A binder for this site faced a mixed chemical problem. The target presented a helix bearing aromatic, aliphatic and charged side chains, bordered by loops and strands with exposed backbone groups. Covering such a surface meant burying nonpolar atoms while finding partners for any polar groups shut away from water.

The target was a dinitrogenase iron-molybdenum cofactor biosynthesis domain-containing protein from Spirochaetota, possibly a single domain of it: MKVCLPLIDNNELDSRLSNDLLSALFLMFFDTITGNYTIYPKDTLIDKYNSDSIIKSLLNEGLNAIVTPTIKPMALKILHEHKISVLRTHSNSLKENIYMLEHMILTEYTTSEIYENPSCTSNCNKCSSQSCK

The starting design was an 89-residue minibinder: PPDDAPLSEAEQEALVRRLLREAGEPVVPEYVAVLLRKLRRWRRRHGEPVTRAVVREIFAHALRIHRRFLRRYYGPDAAERYRRRHHHQ

In silico complex, binder last:
Amino acid sequence: MKVCLPLIDNNELDSRLSNDLLSALFLMFFDTITGNYTIYPKDTLIDKYNSDSIIKSLLNEGLNAIVTPTIKPMALKILHEHKISVLRTHSNSLKENIYMLEHMILTEYTTSEIYENPSCTSNCNKCSSQSCK
Amino acid sequence: PPDDAPLSEAEQEALVRRLLREAGEPVVPEYVAVLLRKLRRWRRRHGEPVTRAVVREIFAHALRIHRRFLRRYYGPDAAERYRRRHHHQ
Repeated sequence: MKVCLPLIDNNELDSRLSNDLLSALFLMFFDTITGNYTIYPKDTLIDKYNSDSIIKSLLNEGLNAIVTPTIKPMALKILHEHKISVLRTHSNSLKENIYMLEHMILTEYTTSEIYENPSCTSNCNKCSSQSCK
Repeated sequence: PPDDAPLSEAEQEALVRRLLREAGEPVVPEYVAVLLRKLRRWRRRHGEPVTRAVVREIFAHALRIHRRFLRRYYGPDAAERYRRRHHHQ
């Protein structure tokens, strides 16, 4: 599975997570099959596809998922329309989130949860339980 | 119990703990919790009961990921360092 994670710096697995794709300065591309990764400046990707948004650029990378602390509803909708899953981070530790990602146990965002309960910020598992049943 | 019989969550945990011991791995509570979360996710995704065969398959895959992660990020002595940080031994 090919996955993208937003970063604010480039220090390998000690890099700090960005709060979202828009605030990111770097992007990690991680392969859950091999455990290999690369880190690019976000502007490099925008320039590669001559696009006006990071979301449009990411649609060209053959991603299966994005792991992010937050995501705006419109961006989530666009990614879902292109079969890209969005996973919520478990913590602010890049290594910890990669460990959980490789085990495939990170919580997924759903479009219906965001639209039906926009205030579900601190206890998303409850919101997921209420809407997934 | 037969390999295709449904397991309760308690039976799943008992089997996971046994498989860790058989593999020569410490029974770390945090890692047992990861394995049980993977089993609950598997059941939710498939809509099927968890059997011994399912537990063994999930365990084998999860153990490969765990060992690769430790080796990649903690070096050649990864198992011993992990045991010292997270064990109850």

All structures and binding effects described here were computed, and none was measured. The binder met the target through its second and third helices. Each design was made from the best one so far, called the parent, and compared with it.

The first design, with tryptophan in place of His66 and valine in place of Arg68, was a large predicted setback. On the third helix, His66 had hydrogen-bonded to target Tyr99, while Arg68 had bonded to the backbone of target Thr32 and Ile33 and formed a salt bridge with Glu102. Valine could do neither job and tryptophan was much bulkier than histidine, but no reliable complex emerged to show which mattered.

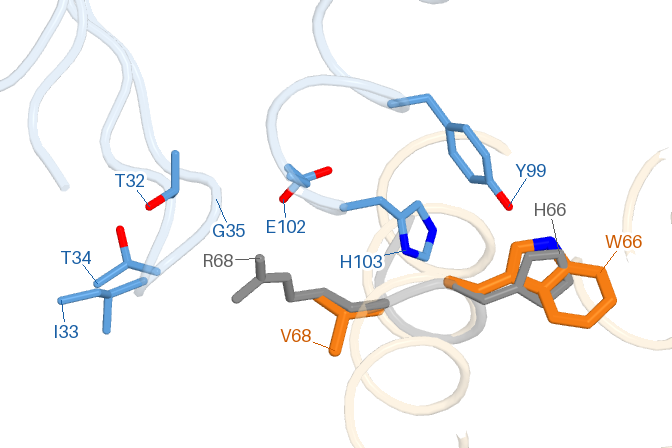
Trp66 and Val68 are laid onto the parent's pose near target Thr32, Ile33, Tyr99 and Glu102, with old side chains gray, new ones orange and target residues blue. In every panel, a dashed line is a polar contact in that particular model; the text goes by what most predictions agree on, which may be fewer bonds.

Given leucine in place of Val34 and glutamine in place of Phe69, the binder was expected to bind far less readily. Val34, on the second helix, had packed against target His103 and Ile105, and Phe69 against target Lys95 and Tyr99. The variant could not be placed with confidence. Crowding by leucine or loss of the aromatic ring could have been responsible.

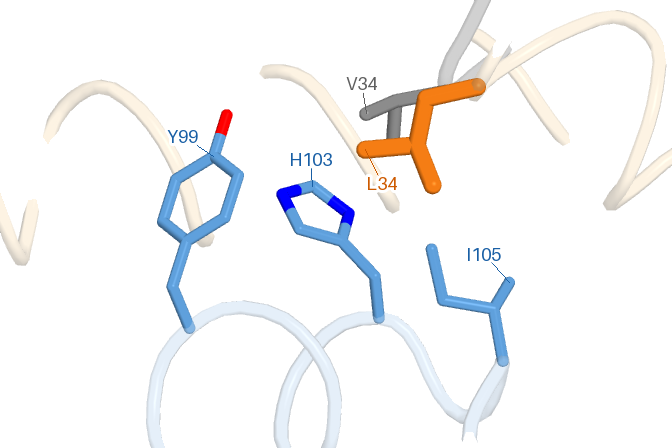
Leu34 is laid onto the parent's pose beside target Tyr99, His103 and Ile105.

With leucine in place of Tyr31 and alanine in place of Glu57, the predicted affinity rose. Tyr31 had only grazed target Tyr99 and His103, and leucine grazed Tyr99 alone. Position 57, on the third helix, made no lasting contact in either form. The contacts did not explain the gain, and both mutations passed into the new parent.

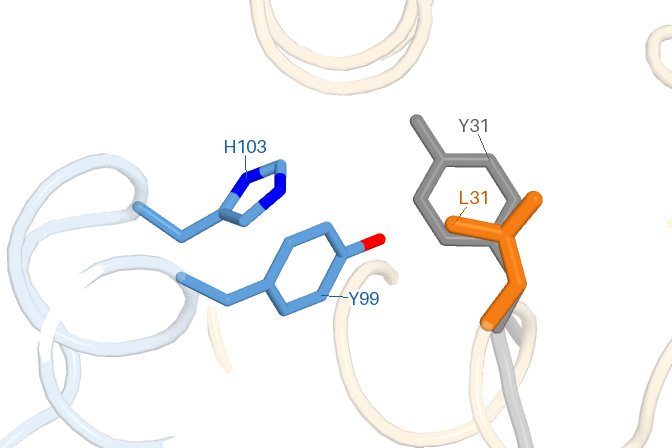
Leu31 replaces tyrosine near target Tyr99 and His103.

The consequence of glutamate in place of Val34 and tyrosine in place of Arg37 was much weaker modelled binding. Val34 had lain against target Tyr99, His103 and Ile105, while Arg37 had packed on Ile105 and bonded to its backbone. No dependable pose resulted. Burying a carboxylate in that patch was plausibly costly, although the tyrosine may have contributed.

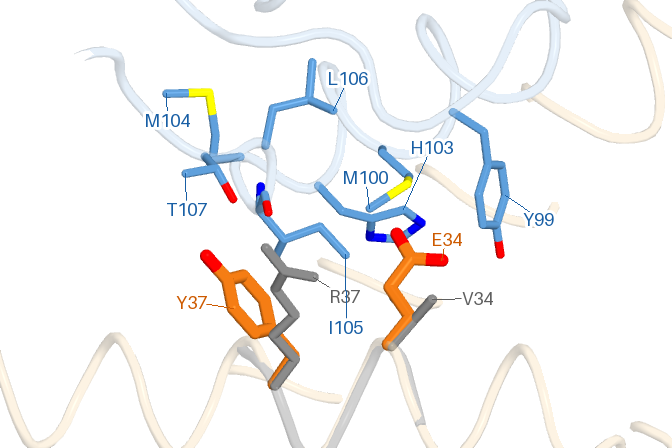
Glu34 and Tyr37 are laid onto the parent's pose by target Tyr99, Met100, His103 and Ile105.

Glutamine in place of Leu31, with glutamate in place of Ile65, was strongly unfavorable for predicted binding. Leu31 had been peripheral, but Ile65 had packed against target Glu102 and His103. An acid there might have repelled Glu102, though the complex was too uncertain to confirm this.

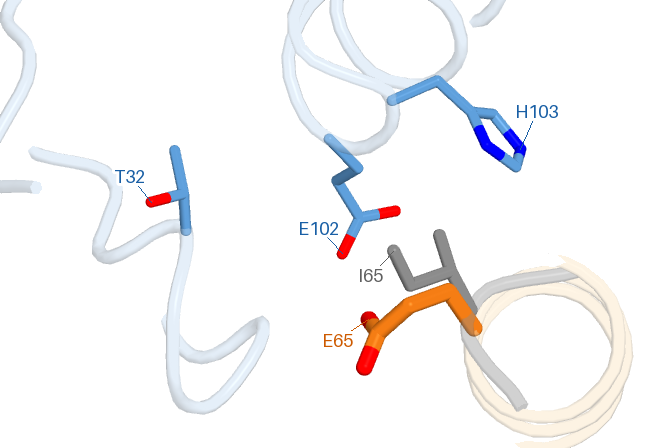
Glu65 is laid onto the parent's pose near target Thr32, Glu102 and His103.

When introduced alone, leucine in place of Glu30 improved computed binding. The glutamate, on the second helix, had found no stable partner, whereas leucine packed against target Glu96 and Tyr99. The mutation probably helped by adding nonpolar contact and removing a negative charge near Glu96. Elsewhere, binder Arg68 lost its backbone bonds, while binder Tyr73 gained packing on target Phe30 and a hydrogen bond to Glu102. This design became the parent.

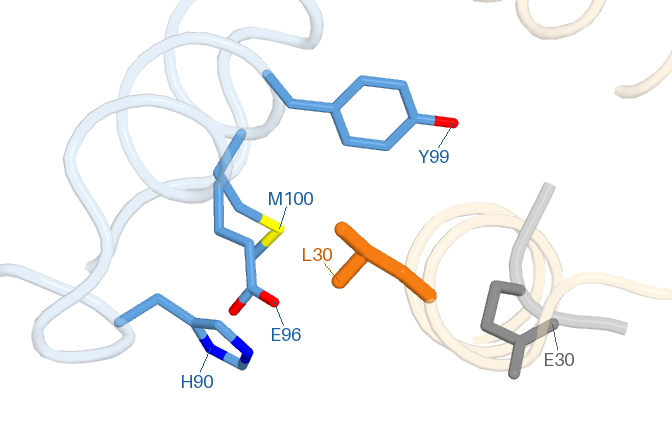
Leu30 replaces glutamate near target His90, Glu96, Tyr99 and Met100.

Threonine in place of Leu30 was a predicted setback. The shorter, more polar side chain made no sustained contact, the binder shifted, and its Tyr73 left target Phe30. Because threonine was also uncharged, the comparison suggested that leucine's reach and packing mattered beyond the mere removal of an acid.

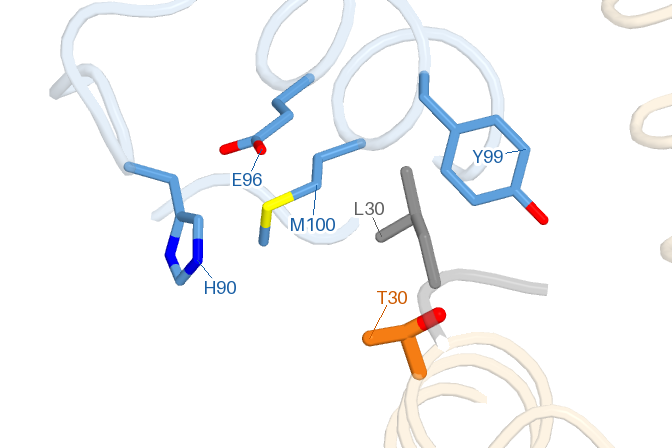
Thr30 replaces leucine near target Glu96, Tyr99 and Met100.

Carrying lysine in place of Tyr73, the binder was predicted to engage the target far less readily. This third-helix tyrosine had packed on target Leu13, Phe30 and Gly35 and hydrogen-bonded to Glu102 and the Gly35 backbone. The lysine variant had no trustworthy pose. A flexible, charged chain was presumably a poor substitute for a ring in this largely nonpolar niche.

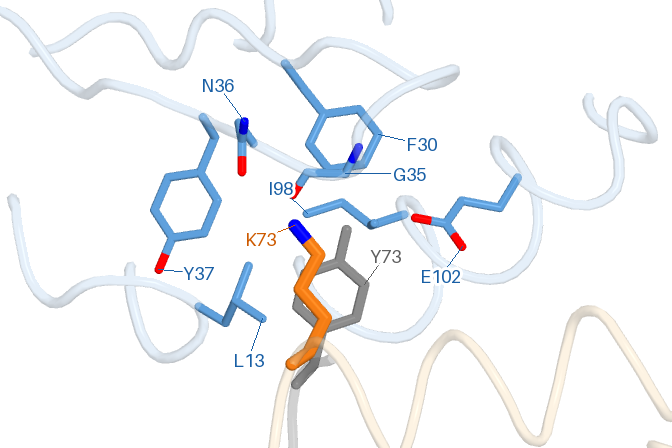
Lys73 is laid onto the parent's pose among target Leu13, Phe30, Gly35 and Glu102.

With proline in place of Leu30 and histidine in place of Tyr73, the computed affinity fell sharply. Proline, which can also distort a helix, only brushed target Tyr99. Histidine retained the contact with target Leu13 and the bond to Glu102 but no longer reached Phe30 or Gly35. Both positions lost packing, so the cost could not be assigned to either.

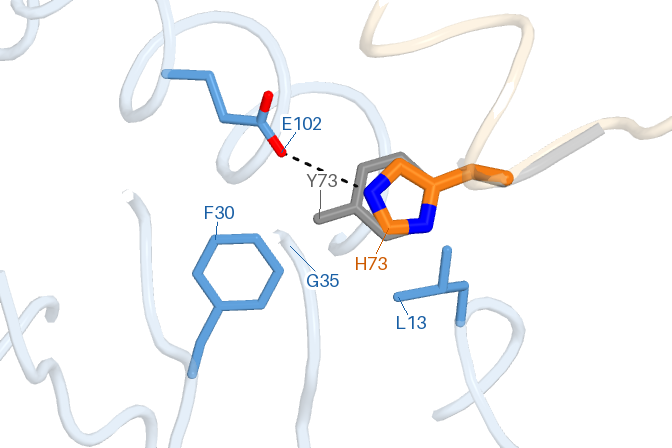
His73 is shown near target Leu13, Phe30, Gly35 and Glu102, with the parent laid onto the new pose.

For tyrosine in place of Arg37 and tryptophan in place of His66, the prediction was that binding worsened greatly. Arg37 had bonded to target Thr107 and the Ile105 backbone, and His66 had both packed on and bonded to target Tyr99. The model gave no confident arrangement. The bulky rings may have fitted poorly, but neither was tested alone.

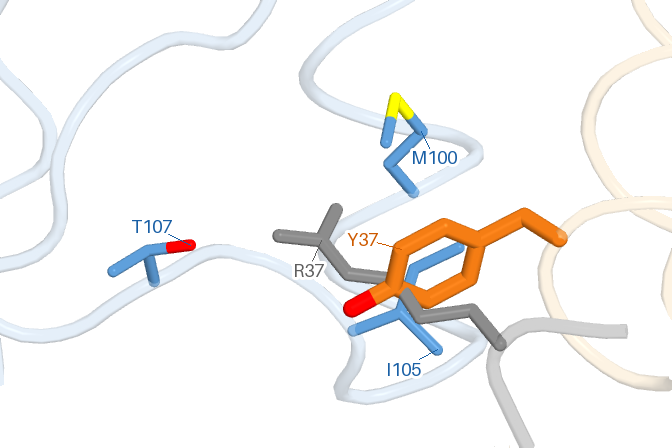
Tyr37 replaces arginine near target Met100, Ile105 and Thr107.

The effect of glutamine in place of Arg41 and phenylalanine in place of Tyr74 was highly unfavorable for modelled binding. Like the arginine, Gln41 bonded to the backbone of target Met104 and packed on Ile105, and Phe74 still rested on target Lys95. These local contacts left the decline unexplained. Elsewhere, however, binder Arg72 lost its bond to the target Ile33 backbone, and binder Tyr73 its bond to Glu102.

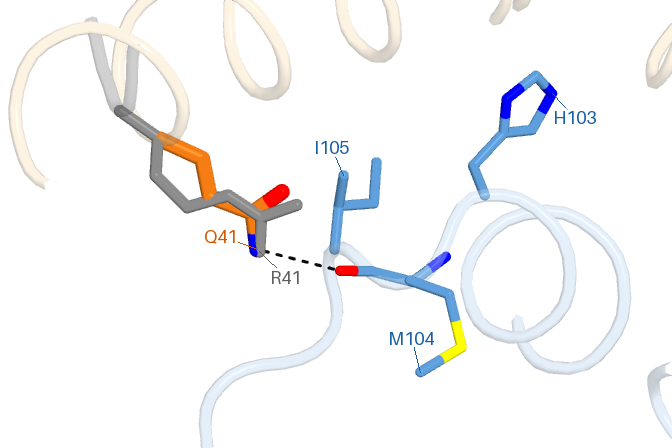
Gln41 replaces arginine beside target His103, Met104 and Ile105.

On its own, tyrosine in place of Arg41 impaired predicted binding. This second-helix position still packed on target Ile105, but its hydrogen bond moved from the backbone of Met104 to that of Ile105. Binder Arg72 and Tyr73 again lost bonds, and Tyr73 left target Phe30, suggesting that a change on one helix could unsettle the other.

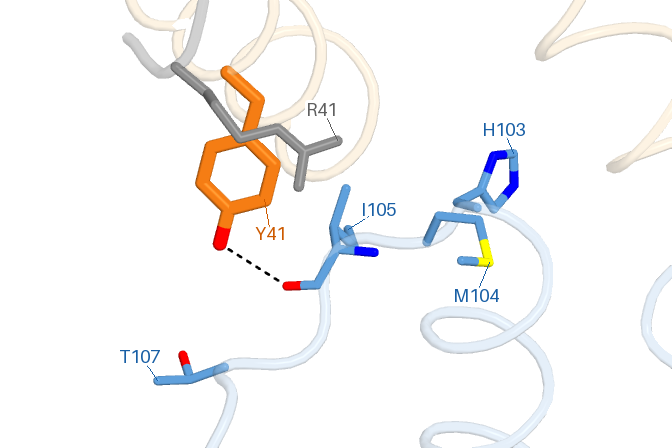
Tyr41 replaces arginine near target Met104, Ile105 and Thr107.

Glutamine in place of His66, together with glutamate in place of Tyr74, amounted to a major computed setback. The parent's rings had rested on target Tyr99 and Lys95, respectively. In principle glutamine could still hydrogen-bond and glutamate could pair with lysine, yet no convincing complex formed in the model. Lost ring packing was one possible cause.

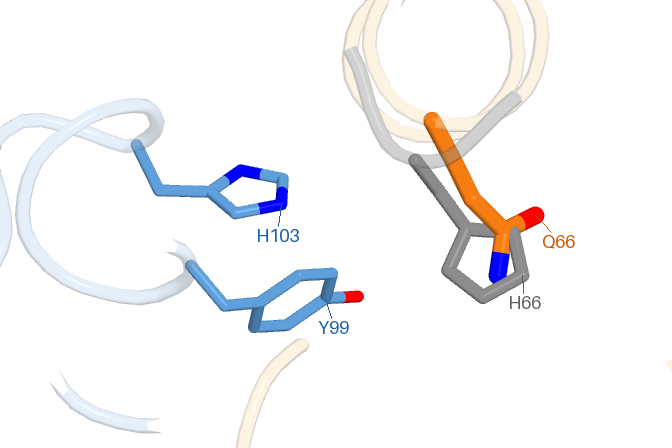
Gln66 is laid onto the parent's pose beside target Tyr99 and His103.

Bearing leucine in place of Ala33, the binder was expected to bind more readily. Alanine had made no persistent contact from the second helix, and leucine only skimmed target His90. However, binder Leu30 now also packed on target Met100, while binder Arg37 lost its bonds to target Ile105 and Thr107. The benefit may therefore have come indirectly, through better nonpolar packing nearby. This design became the parent.

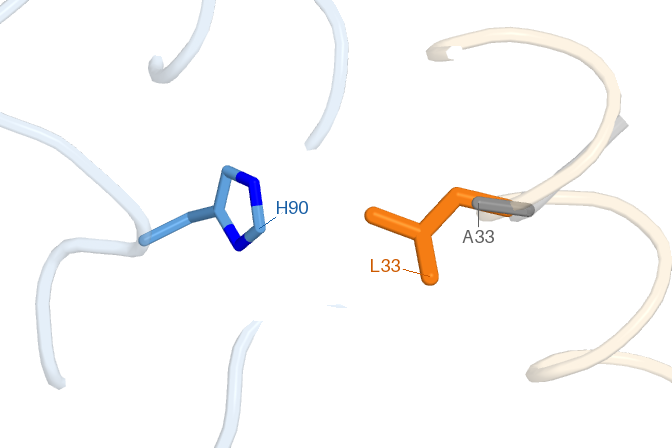
Leu33 replaces alanine near target His90.

With lysine in place of Arg41, the modelled affinity dropped steeply. Lysine kept the bond to the target Met104 backbone but lost the packing on Ile105, and the binder shifted. Positive charge alone was evidently insufficient. Considered alongside the tyrosine result, this suggested that arginine's length and flat guanidinium group helped position the binder.

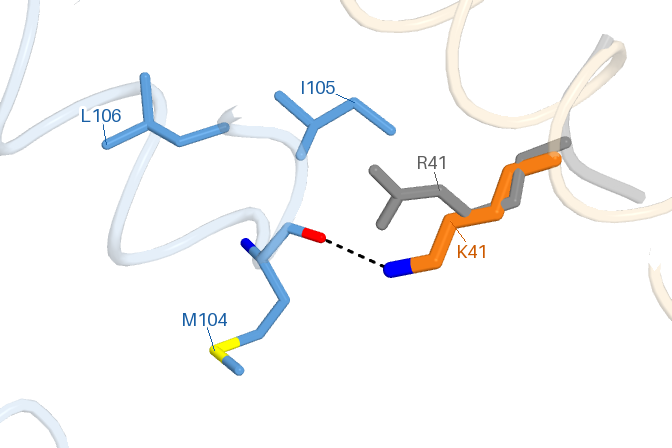
Lys41 replaces arginine beside target Met104, Ile105 and Leu106.

For phenylalanine in place of Tyr73, predicted binding held about level, and the parent was retained. The hydrogen bonds to target Gly35 and Glu102 disappeared with the hydroxyl, but the ring packed on Leu13, Phe30 and Gly35. Set against the lysine result, this implied that the ring supplied most of the position's value.

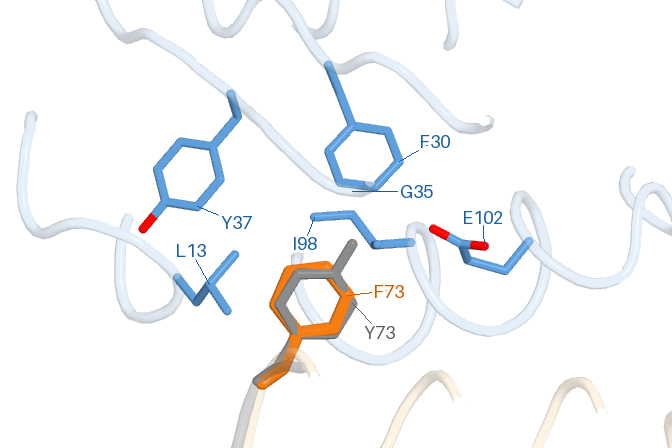
Phe73 replaces tyrosine among target Leu13, Phe30, Gly35 and Glu102.

Glutamate in place of Lys38 was very unfavorable for computed binding. From the second helix, lysine had packed on target His103 and Ile105 and bonded to the His103 backbone, whereas glutamate kept only the Ile105 contact. A carboxylate cannot donate a hydrogen bond to a backbone carbonyl, and it was probably also ill suited to the partial negative charge at the end of the target's helix.

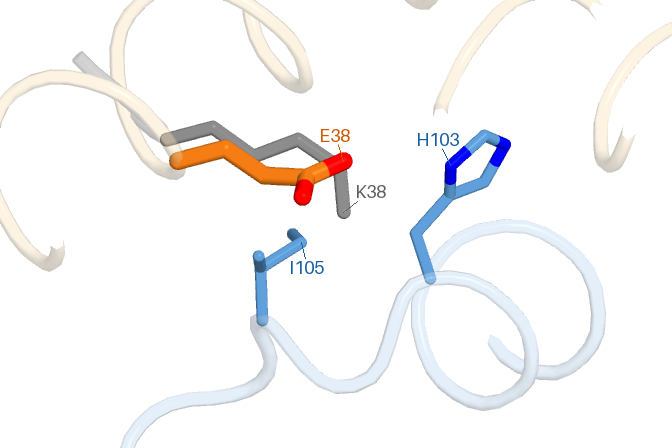
Glu38 replaces lysine beside target His103 and Ile105.

Introduced together, histidine in place of Leu33 and glutamate in place of Tyr73 severely impaired predicted binding. His33 made no lasting contact, and binder Leu30 lost target Met100. Glu73 abandoned target Leu13 and Phe30, forming a salt bridge with Lys95 but lying close to the like-charged Asp14. The new ion pair apparently could not offset the combined losses.

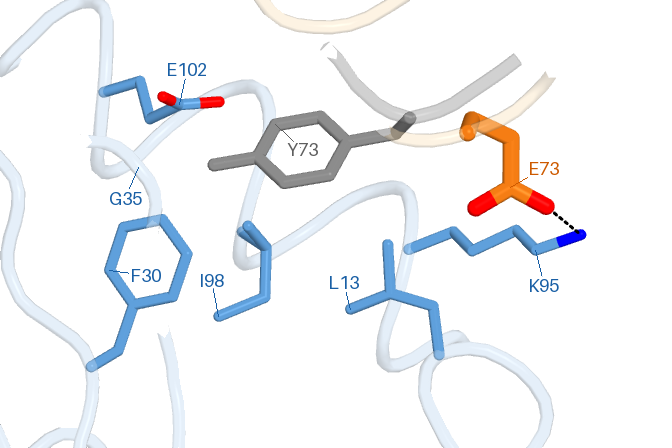
Glu73 replaces tyrosine near target Leu13, Phe30, Lys95 and Glu102.

Proline in place of Leu30, with glutamate in place of Tyr74, was a large predicted setback. Leu30 had covered target Glu96, Tyr99 and Met100, while Tyr74 had only grazed target Lys95. Neither replacement held a contact, the binder shifted, and its Arg37 left Met100. Losing the leucine was a likely contributor, as the threonine design had suggested.

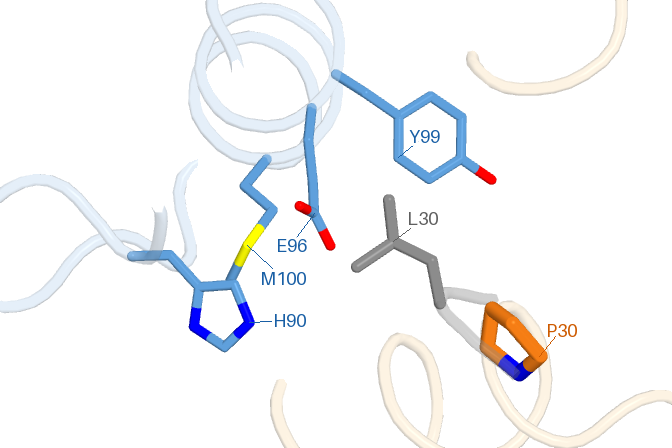
Pro30 replaces leucine near target Glu96, Tyr99 and Met100.

The best design overall was thus the parent carrying Leu30, Leu31, Leu33 and Ala57. It was predicted to bind far better than the starting design, with a confidently modelled interface.

Its sequence was: PPDDAPLSEAEQEALVRRLLREAGEPVVPLLVLVLLRKLRRWRRRHGEPVTRAVVRAIFAHALRIHRRFLRRYYGPDAAERYRRRHHHQ

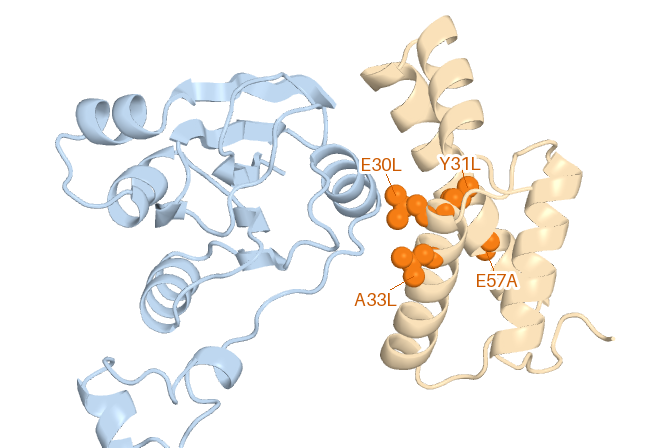
The whole final complex is shown with the target pale blue, the binder pale orange and the side chains that differ from the start as orange spheres.

The predictions favored a binder that covered the target's Tyr99, Met100, His103 and Ile105 with nonpolar surface. Leucine at binder position 30 extended this cover, and leucine at 33 seemed to support it. Val34, Arg37, Ile65, His66 and Phe69 also packed along this stretch of the target, although they were only ever changed alongside other mutations. At the target's His103 and Met104 backbone, the models preferred long, basic hydrogen-bond donors, lysine at 38 and specifically arginine at 41. Against target Leu13 and Phe30, they favored tyrosine or phenylalanine at 73, next to an Arg72 that bonded to the target's Ile33 and Thr34 backbone and paired with Glu102. They disfavored a short or acidic side chain at 30, an acid at 38, lysine or tyrosine at 41, and a charged residue in place of the ring at 73.